Designing a nanobody against a phage-domain protein from Adlercreutzia equolifaciens

The target is a conserved phage C-terminal domain-containing protein from Adlercreutzia equolifaciens, and the sequence used here may be just one domain of it. The site is mostly helical, with a few loop residues alongside.

Target sequence: QEQETRPAEPPEPSVFDVAEPSDEDVRRVVSCINRVARKRLSADTPSVREPIAIRLAQGRTVDELCSVATCKARQWAGWEQAKARLVPKTLFGRKFDEYLADAEEGGGSDAEDERYSGAW

Starting binder, a 122-residue nanobody (VHH): QVQLVESGGGLVQAGGSLRLSCAASGRNFEVARMGWFRQAPGKERDIVAAIYLLNGRTYYADSVKGRFTISRDNAKNTVYLQMNSLKPEDTAVYYCNALFVDDDGFTLQRSWGQGTQVTVSS

A model of the two together, with the target as the first chain:
């Protein structure tokens, strides 16, 4: 039997990760999105918080969610309209499994190819 | 709405074993995580173990690692807590907890069971 939750060395927030999605972990994901997508999202906004909380409750990690955000922020960097899409509802919604798989494969293959392959 | 039905508590001598079960039921829900919490007299409710139903990952409190095992029935939204090598300090009311996504697919909800007493005598 292996333990999935890996408490880091911080003070006891790991109990919150298991009992319910941790406010600290939600804030960490929001901070990551704000950094990589140059946004000012608030973890107190339900439309921001809920998609993150659902994925954490399903057992996804902060690192996995941040990998998706980072990958998409890079892939969509040259696409001005994409800024509105770098939000939790899009990143962690219906296409989340696809986006996570893409981030785990190194990112950028299909989405960047689609953006540039026919644009010119 | 998810309803939780617990069973398996009781009185056991130190060193003994018990197996708790918790079944989740209700309409149009997807359970994300189930777990066990316990509350000893005069104390707050503390996490014991949890299992994430998407991938089967588990969590255990340090005080129960190696003695307790959480598991699931893959055919049902049911989890079990196998409690071995029980100690008097494991005496508590044990509560099942579920985190689930509502039938709209966008709202995270929680449900608690009624609790089952576990008493470990020395």

Every structure and outcome here is a prediction, with no measured affinity behind it. Residues are numbered sequentially along each chain, without an antibody numbering scheme.

In the starting model, the binder's Ala32 (CDR1) and Tyr52 (CDR2) lie against target Ala57 and Gln58. Binder Arg33 and the framework residues Phe37 and Ile47 cover the patch formed by target Val18 and Ala19. In CDR3, Val101 and Leu108 meet target Ile54, while Arg110 pairs with target Glu20. Each trial adds mutations to the baseline, meaning the best design so far, and is compared with it.

What happens when R33F and R110P go into the starting design? The modelled interaction gets weaker, and the baseline stays. Binder Arg33 had a hydrogen bond to the backbone of target Ala19, and Arg110 had its salt bridge to target Glu20. Neither phenylalanine nor proline can supply those polar interactions, which may explain the loss, but the variant cannot be placed reliably on the target.

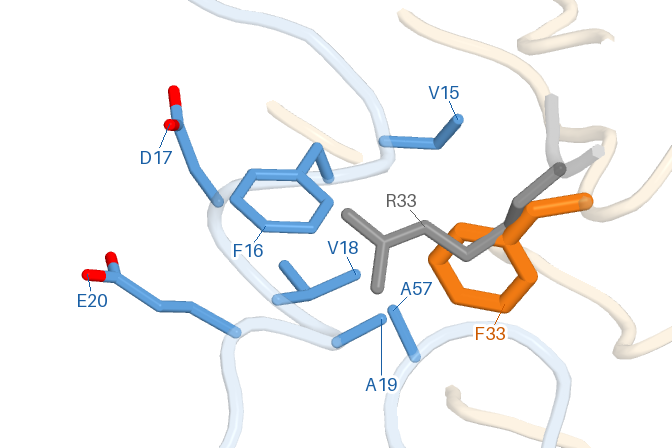
R33F near target Val18, Ala19 and Glu20, with the old side chain in gray, the new one in orange and target residues in blue. The close-ups each come from a single predicted structure, whose polar contacts are dashed; a bond that most other predictions lack is treated as absent in the text.

How do T107I and R110Y fare? The calculation disfavors them. Binder Thr107 only grazes target Glu50 and Ile54, so there is little to lose there, whereas tyrosine at 110 removes the positive charge facing target Glu20. That charge is the likelier cost, although the variant's position is too uncertain to show new contacts.

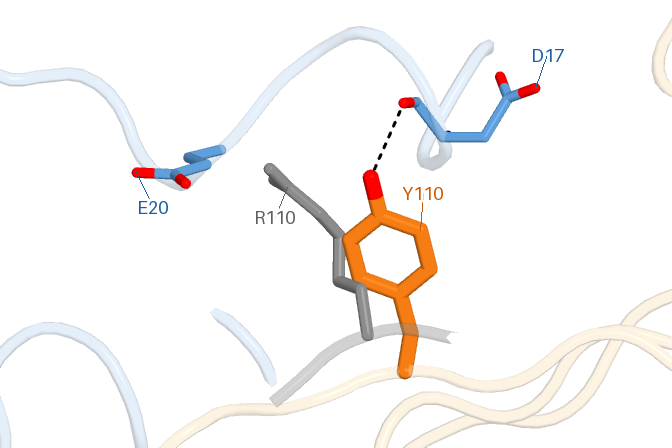
R110Y with target Asp17 and Glu20.

What do N55G and F106W do? They give a predicted loss. Both original binder residues sit at the fringe, Asn55 by target Gly59 and Phe106 by target Glu50 and Ile54. Glycine could loosen CDR2, and tryptophan needs more room in CDR3, but with no dependable model of the complex, the contacts do not explain the result.

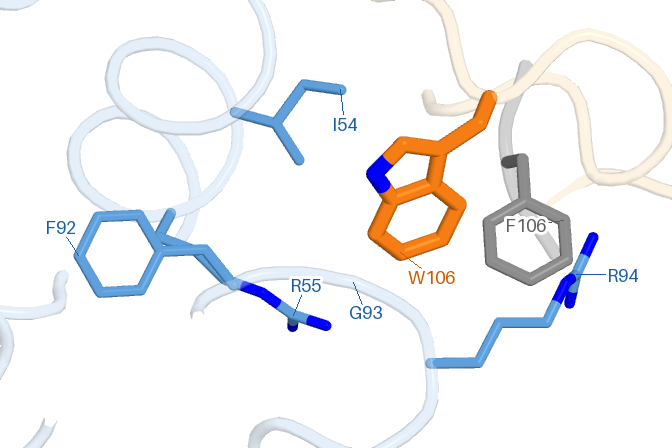
F106W with target Ile54, Arg55, Phe92, Gly93 and Arg94.

How does the binder respond to A32I and R33N in CDR1? It is less likely to bind, by the model. Isoleucine puts a branched side chain where a methyl group meets target Ala57 and Gln58, and asparagine shortens the side chain lying along target Val18 and Ala19. No clear binding arrangement emerges, so either mutation could be responsible.

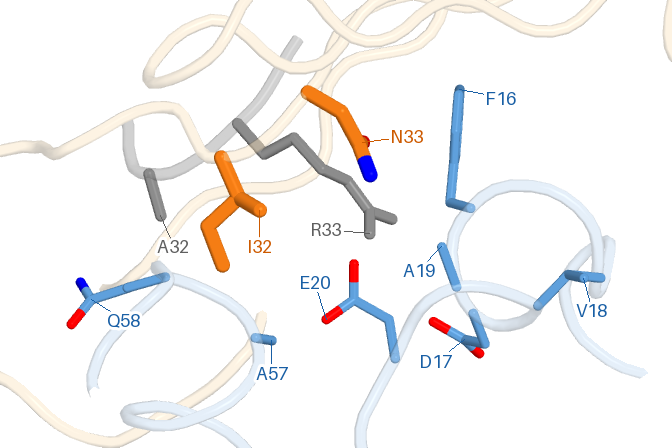
R33N and A32I near target Val18, Ala19, Ala57 and Gln58.

What about A50P and L54I in CDR2? The modelled interaction weakens. Binder Ala50 has no consistent target contact, and Leu54 only brushes target Gln58 and Arg60. Proline restricts the backbone and removes its amide hydrogen, so it may disturb the base of the loop, but the variant's placement is too doubtful to confirm that.

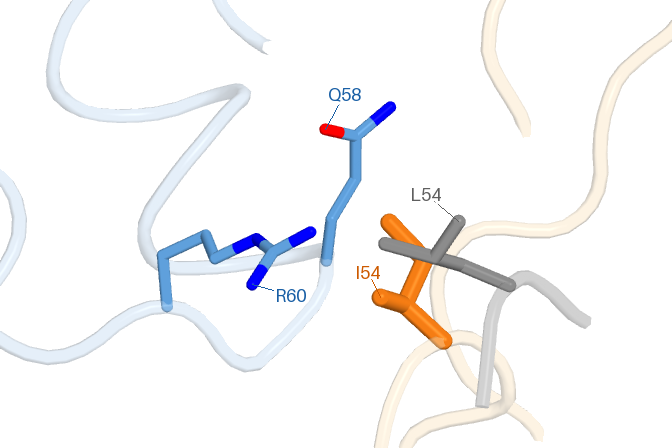
L54I with target Gln58 and Arg60.

Where do T58N and N97A lead? To a predicted loss, so the starting design remains the baseline. Binder Thr58 makes no lasting contact with the target, and Asn97 has only a marginal one with target Ala19. The variant finds no well-defined position, and these sparse contacts offer no explanation.

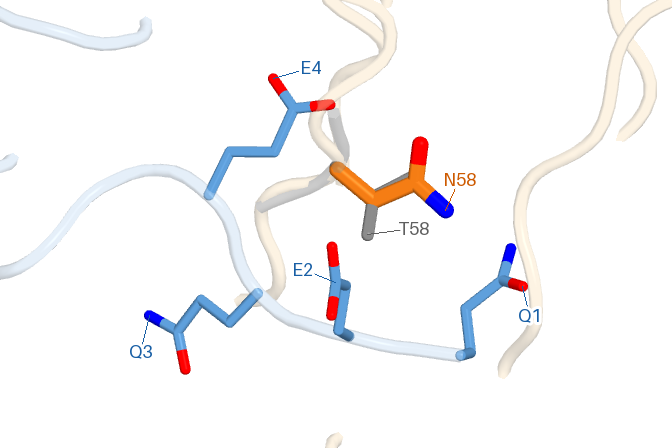
T58N, with the variant laid onto the earlier design's pose and target Gln1 through Glu4 drawn.

What comes of pairing R33N with T58A? A predicted gain, and both mutations enter the baseline. Where Arg33 bonded to the backbone of target Ala19, Asn33 forms hydrogen bonds to the backbone of target Val18 and Ala57, bridging two parts of the site. The binder shifts: its Ala50 and Tyr52 now meet target Val18, its Ile47 moves from target Val18 to Val15, and its Arg57 loses a hydrogen bond to the backbone of target Gly59.

Binder position 58 has no stable contact before or after, so the short, bridging amide is an appealing explanation, though T58A may contribute indirectly. The earlier loss with R33N and A32I suggests that the accompanying mutation matters.

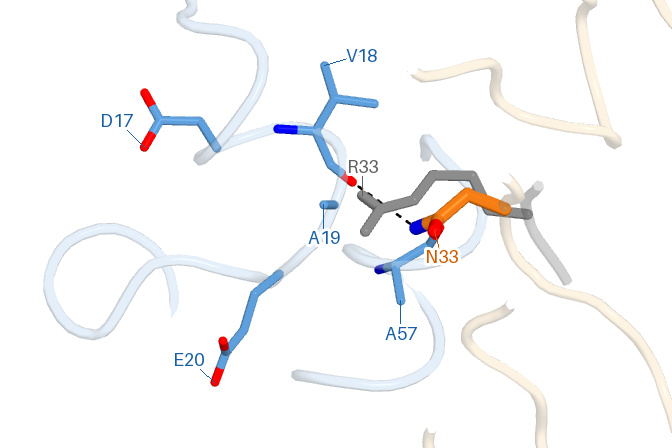
R33N with target Asp17 through Glu20 and Ala57.

How do A32T and N33F compare with this baseline? They are strongly disfavored by the calculation. A phenylalanine ring cannot reproduce the hydrogen bonds from Asn33 to the target backbone, and threonine may crowd target Ala57 and Gln58. Both ideas rest on the old contacts, since the model cannot settle on a placement for the variant.

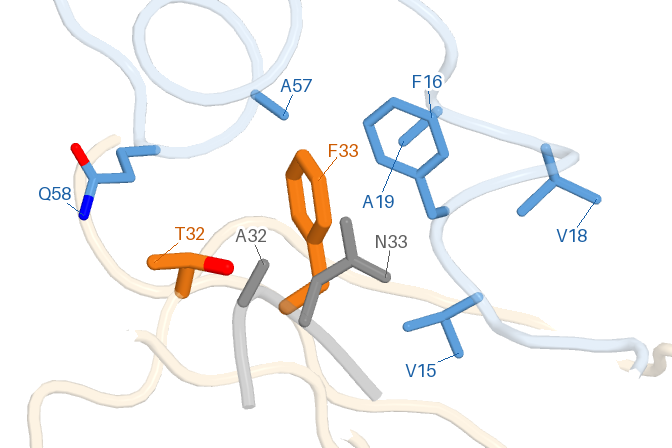
N33F and A32T near target Val18, Ala19, Ala57 and Gln58.

What is the effect of L99V and T107S in CDR3? The modelled interaction gets stronger, and both are carried forward. Binder Leu99 skimmed target Ala19, Glu20, Pro21 and Ala57, while the shorter Val99 skims only Ala19. Ser107 rests against target Glu50, which threonine only grazed, and binder Phe106 gives up a contact with target Lys89. Smaller side chains may let the loop seat more comfortably, but the trial does not separate their effects.

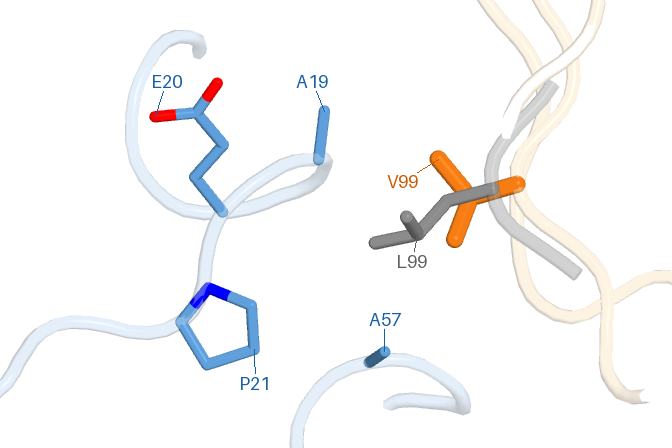
L99V with target Ala19, Glu20, Pro21 and Ala57.

What follows from L54Q and R110F? A large predicted loss. In the baseline, binder Leu54 lies against target Gln58 and Arg60, and glutamine keeps only the Gln58 contact. Phe110 loses the salt bridge to target Glu20 and finds no regular partner in its place. An uncharged ring seems a poor match for that acidic residue, although both mutations remove contacts.

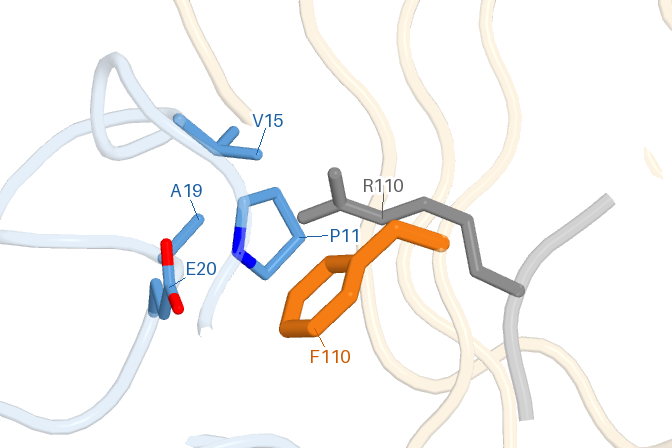
R110F with target Pro11, Val15, Ala19 and Glu20.

How does A32I fare alongside N33A? The variant is much less likely to bind, by the model, and has no trustworthy bound structure. Alanine at 33 lacks the amide that reaches the backbone of target Val18 and Ala57, while isoleucine adds bulk beside target Ala57 and Gln58. Lost hydrogen bonds, crowding or both could be at work.

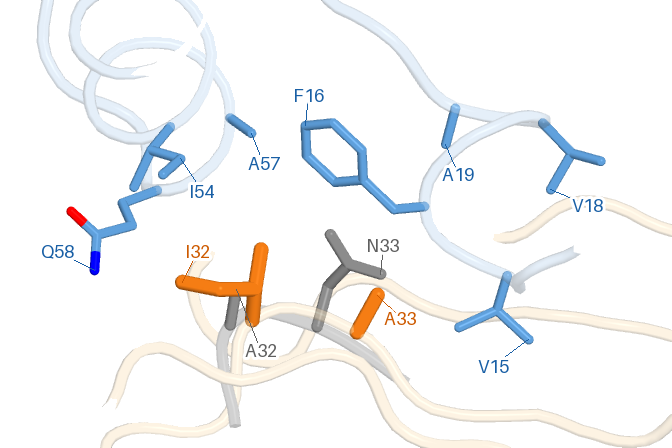
A32I and N33A near target Val18, Ile54, Ala57 and Gln58.

What do G105T and Q109G bring? The calculation favors them, and they join the baseline. Neither binder position has a persistent target contact, before or after. The difference appears at binder Phe106, which gains close contacts with target Pro51, Ile54 and Gly93. Glycine permits backbone shapes that other residues resist, so moving it from 105 to 109 may reshape CDR3 and present the ring better to this largely nonpolar patch.

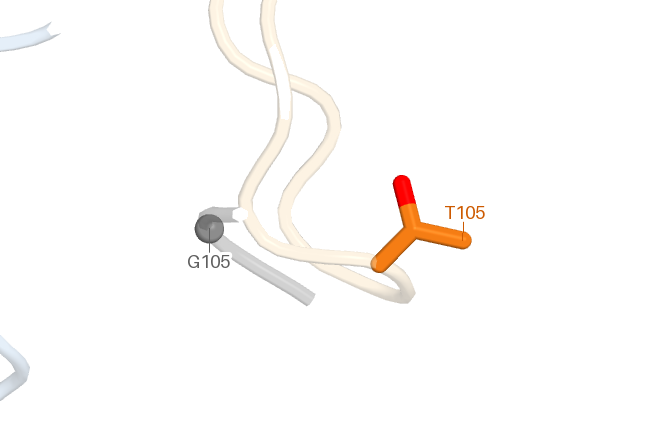
G105T, with the old binder laid onto the new pose and no target residue close enough to draw.

What happens with V99D and R110M? The modelled interaction gets much weaker. Binder Arg110 had both its salt bridge to target Glu20 and a hydrogen bond to the backbone of target Ala19, and methionine keeps neither. The binder shifts, bringing Asp99 against target Phe16 and framework Phe37 against target Pro13, Ser14 and Val15. Meanwhile, binder Asn33 loses its hold on target Val18, and Ile47 leaves target Val15. The new contacts apparently cannot make up for these, and an added negative charge near target Glu20 may also hurt.

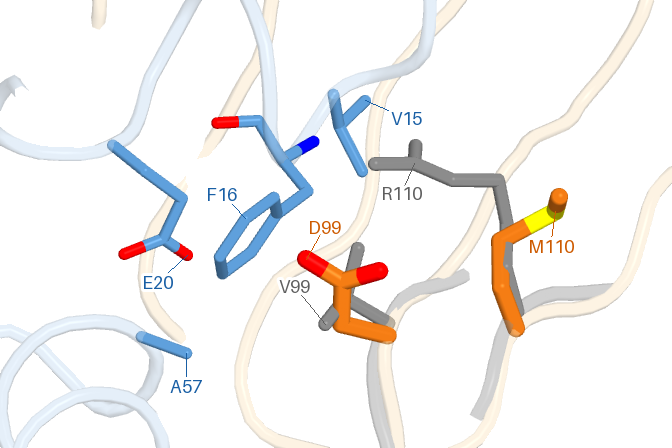
V99D and R110M with target Val15, Phe16, Glu20 and Ala57, the old binder laid onto the new pose.

How do L54E and F106G turn out? They are heavily disfavored by the calculation. Binder Glu54 turns leucine's contact with target Arg60 into a salt bridge. Gly106, however, has no ring to cover target Pro51, Ile54, Arg55 and Gly93, and only brushes Glu50 and Ile54. Binder Tyr59 also loses target Ser14. The lost aromatic surface probably outweighs whatever the new charge pair offers.

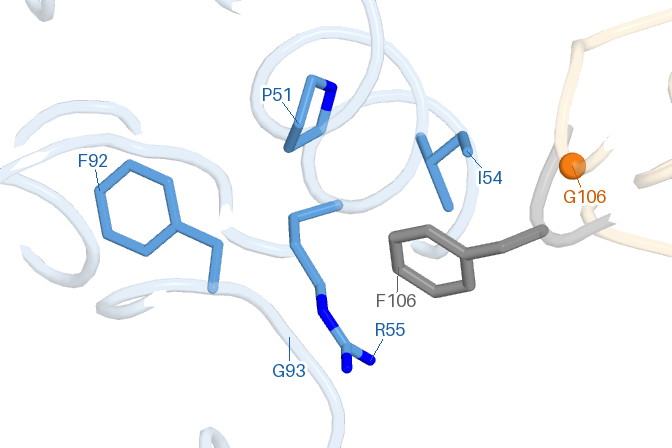
F106G with target Pro51, Ile54, Arg55, Phe92 and Gly93.

What does the model make of V101L and L108M? It predicts a large loss. Leu101 still meets target Ile54, and Met108 keeps its backbone hydrogen bond to target Glu50 and its contacts with Ala53 and Ile54. Position 108 does lose target Ala57, and binder Phe106 loses target Pro51. These modest changes only partly explain the size of the loss, but they suggest that shape matters here as well as hydrophobicity.

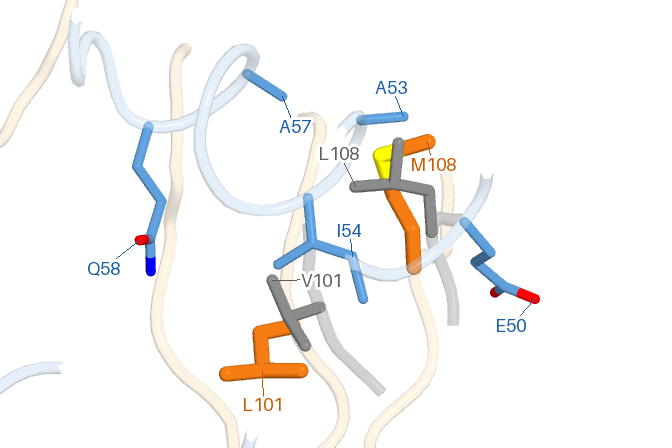
L108M and V101L with target Glu50, Ala53, Ile54, Ala57 and Gln58.

What results from A32T and Y52H? By the model, the binder is far less likely to bind, and it adopts a different pose. Thr32 keeps target Gln58 but loses Ala57. Binder Tyr52 spanned target Val18, Ala57, Gln58 and Gly59, whereas histidine makes only a glancing contact with Gln58. The smaller, more polar ring may be unable to cover that surface, and threonine may add to the displacement.

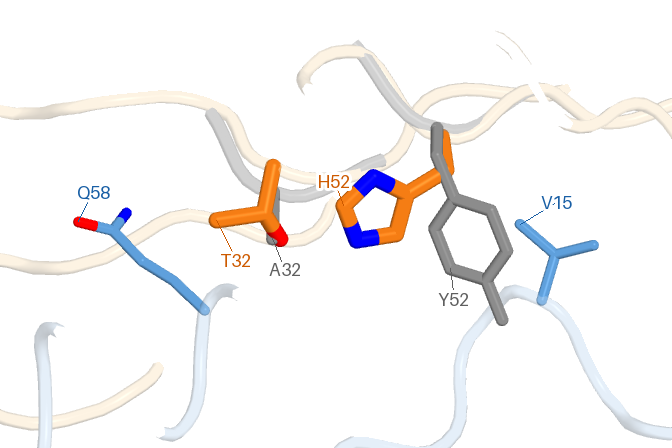
Y52H and A32T with target Val15 and Gln58, the old binder laid onto the new pose.

The best design overall carries R33N, T58A, L99V, G105T, T107S and Q109G. It shows a large predicted gain over the start, with moderate confidence in its modelled interface.

Final sequence: QVQLVESGGGLVQAGGSLRLSCAASGRNFEVANMGWFRQAPGKERDIVAAIYLLNGRAYYADSVKGRFTISRDNAKNTVYLQMNSLKPEDTAVYYCNAVFVDDDTFSLGRSWGQGTQVTVSS

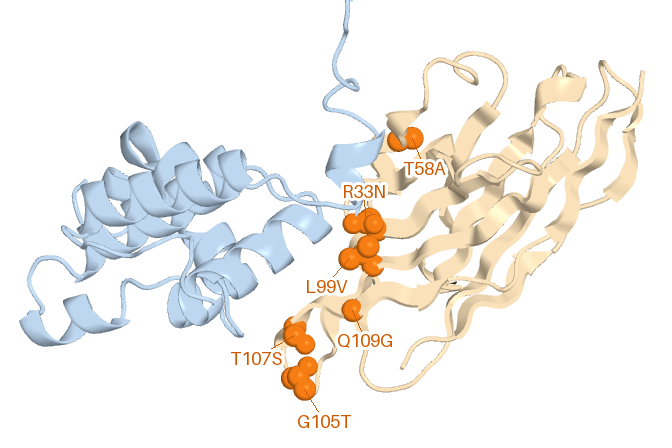
The whole final complex, with the target in pale blue, the binder in pale orange and side chains that differ from the start as orange spheres.

For this target, the predictions favor a binder that links the patch around target Val18 to the helix carrying Ile54 and Ala57. Because mutations came in pairs, preferences at single positions are inferences. CDR1 appears to need a small alanine at 32 and a short hydrogen-bonding asparagine at 33. In CDR2, a broad tyrosine at 52 spans both surfaces and Leu54 meets target Arg60. Binder Ala50, Tyr59 and framework Ile47 together cover target Ser14, Val15 and Val18.

In CDR3, the predictions favor closely fitted nonpolar side chains, Val101, Phe106 and Leu108, around target Ile54, with a small Ser107 at target Glu50 and a positive Arg110 facing target Glu20. Thr105 and Gly109 are worth keeping together for their apparent effect on loop shape. The changes to avoid, by these calculations, are adding bulk at 32, removing hydrogen bonding at 33, shrinking or deleting the rings at 52 and 106, reshaping the pair at 101 and 108, and giving up the positive charge at 110.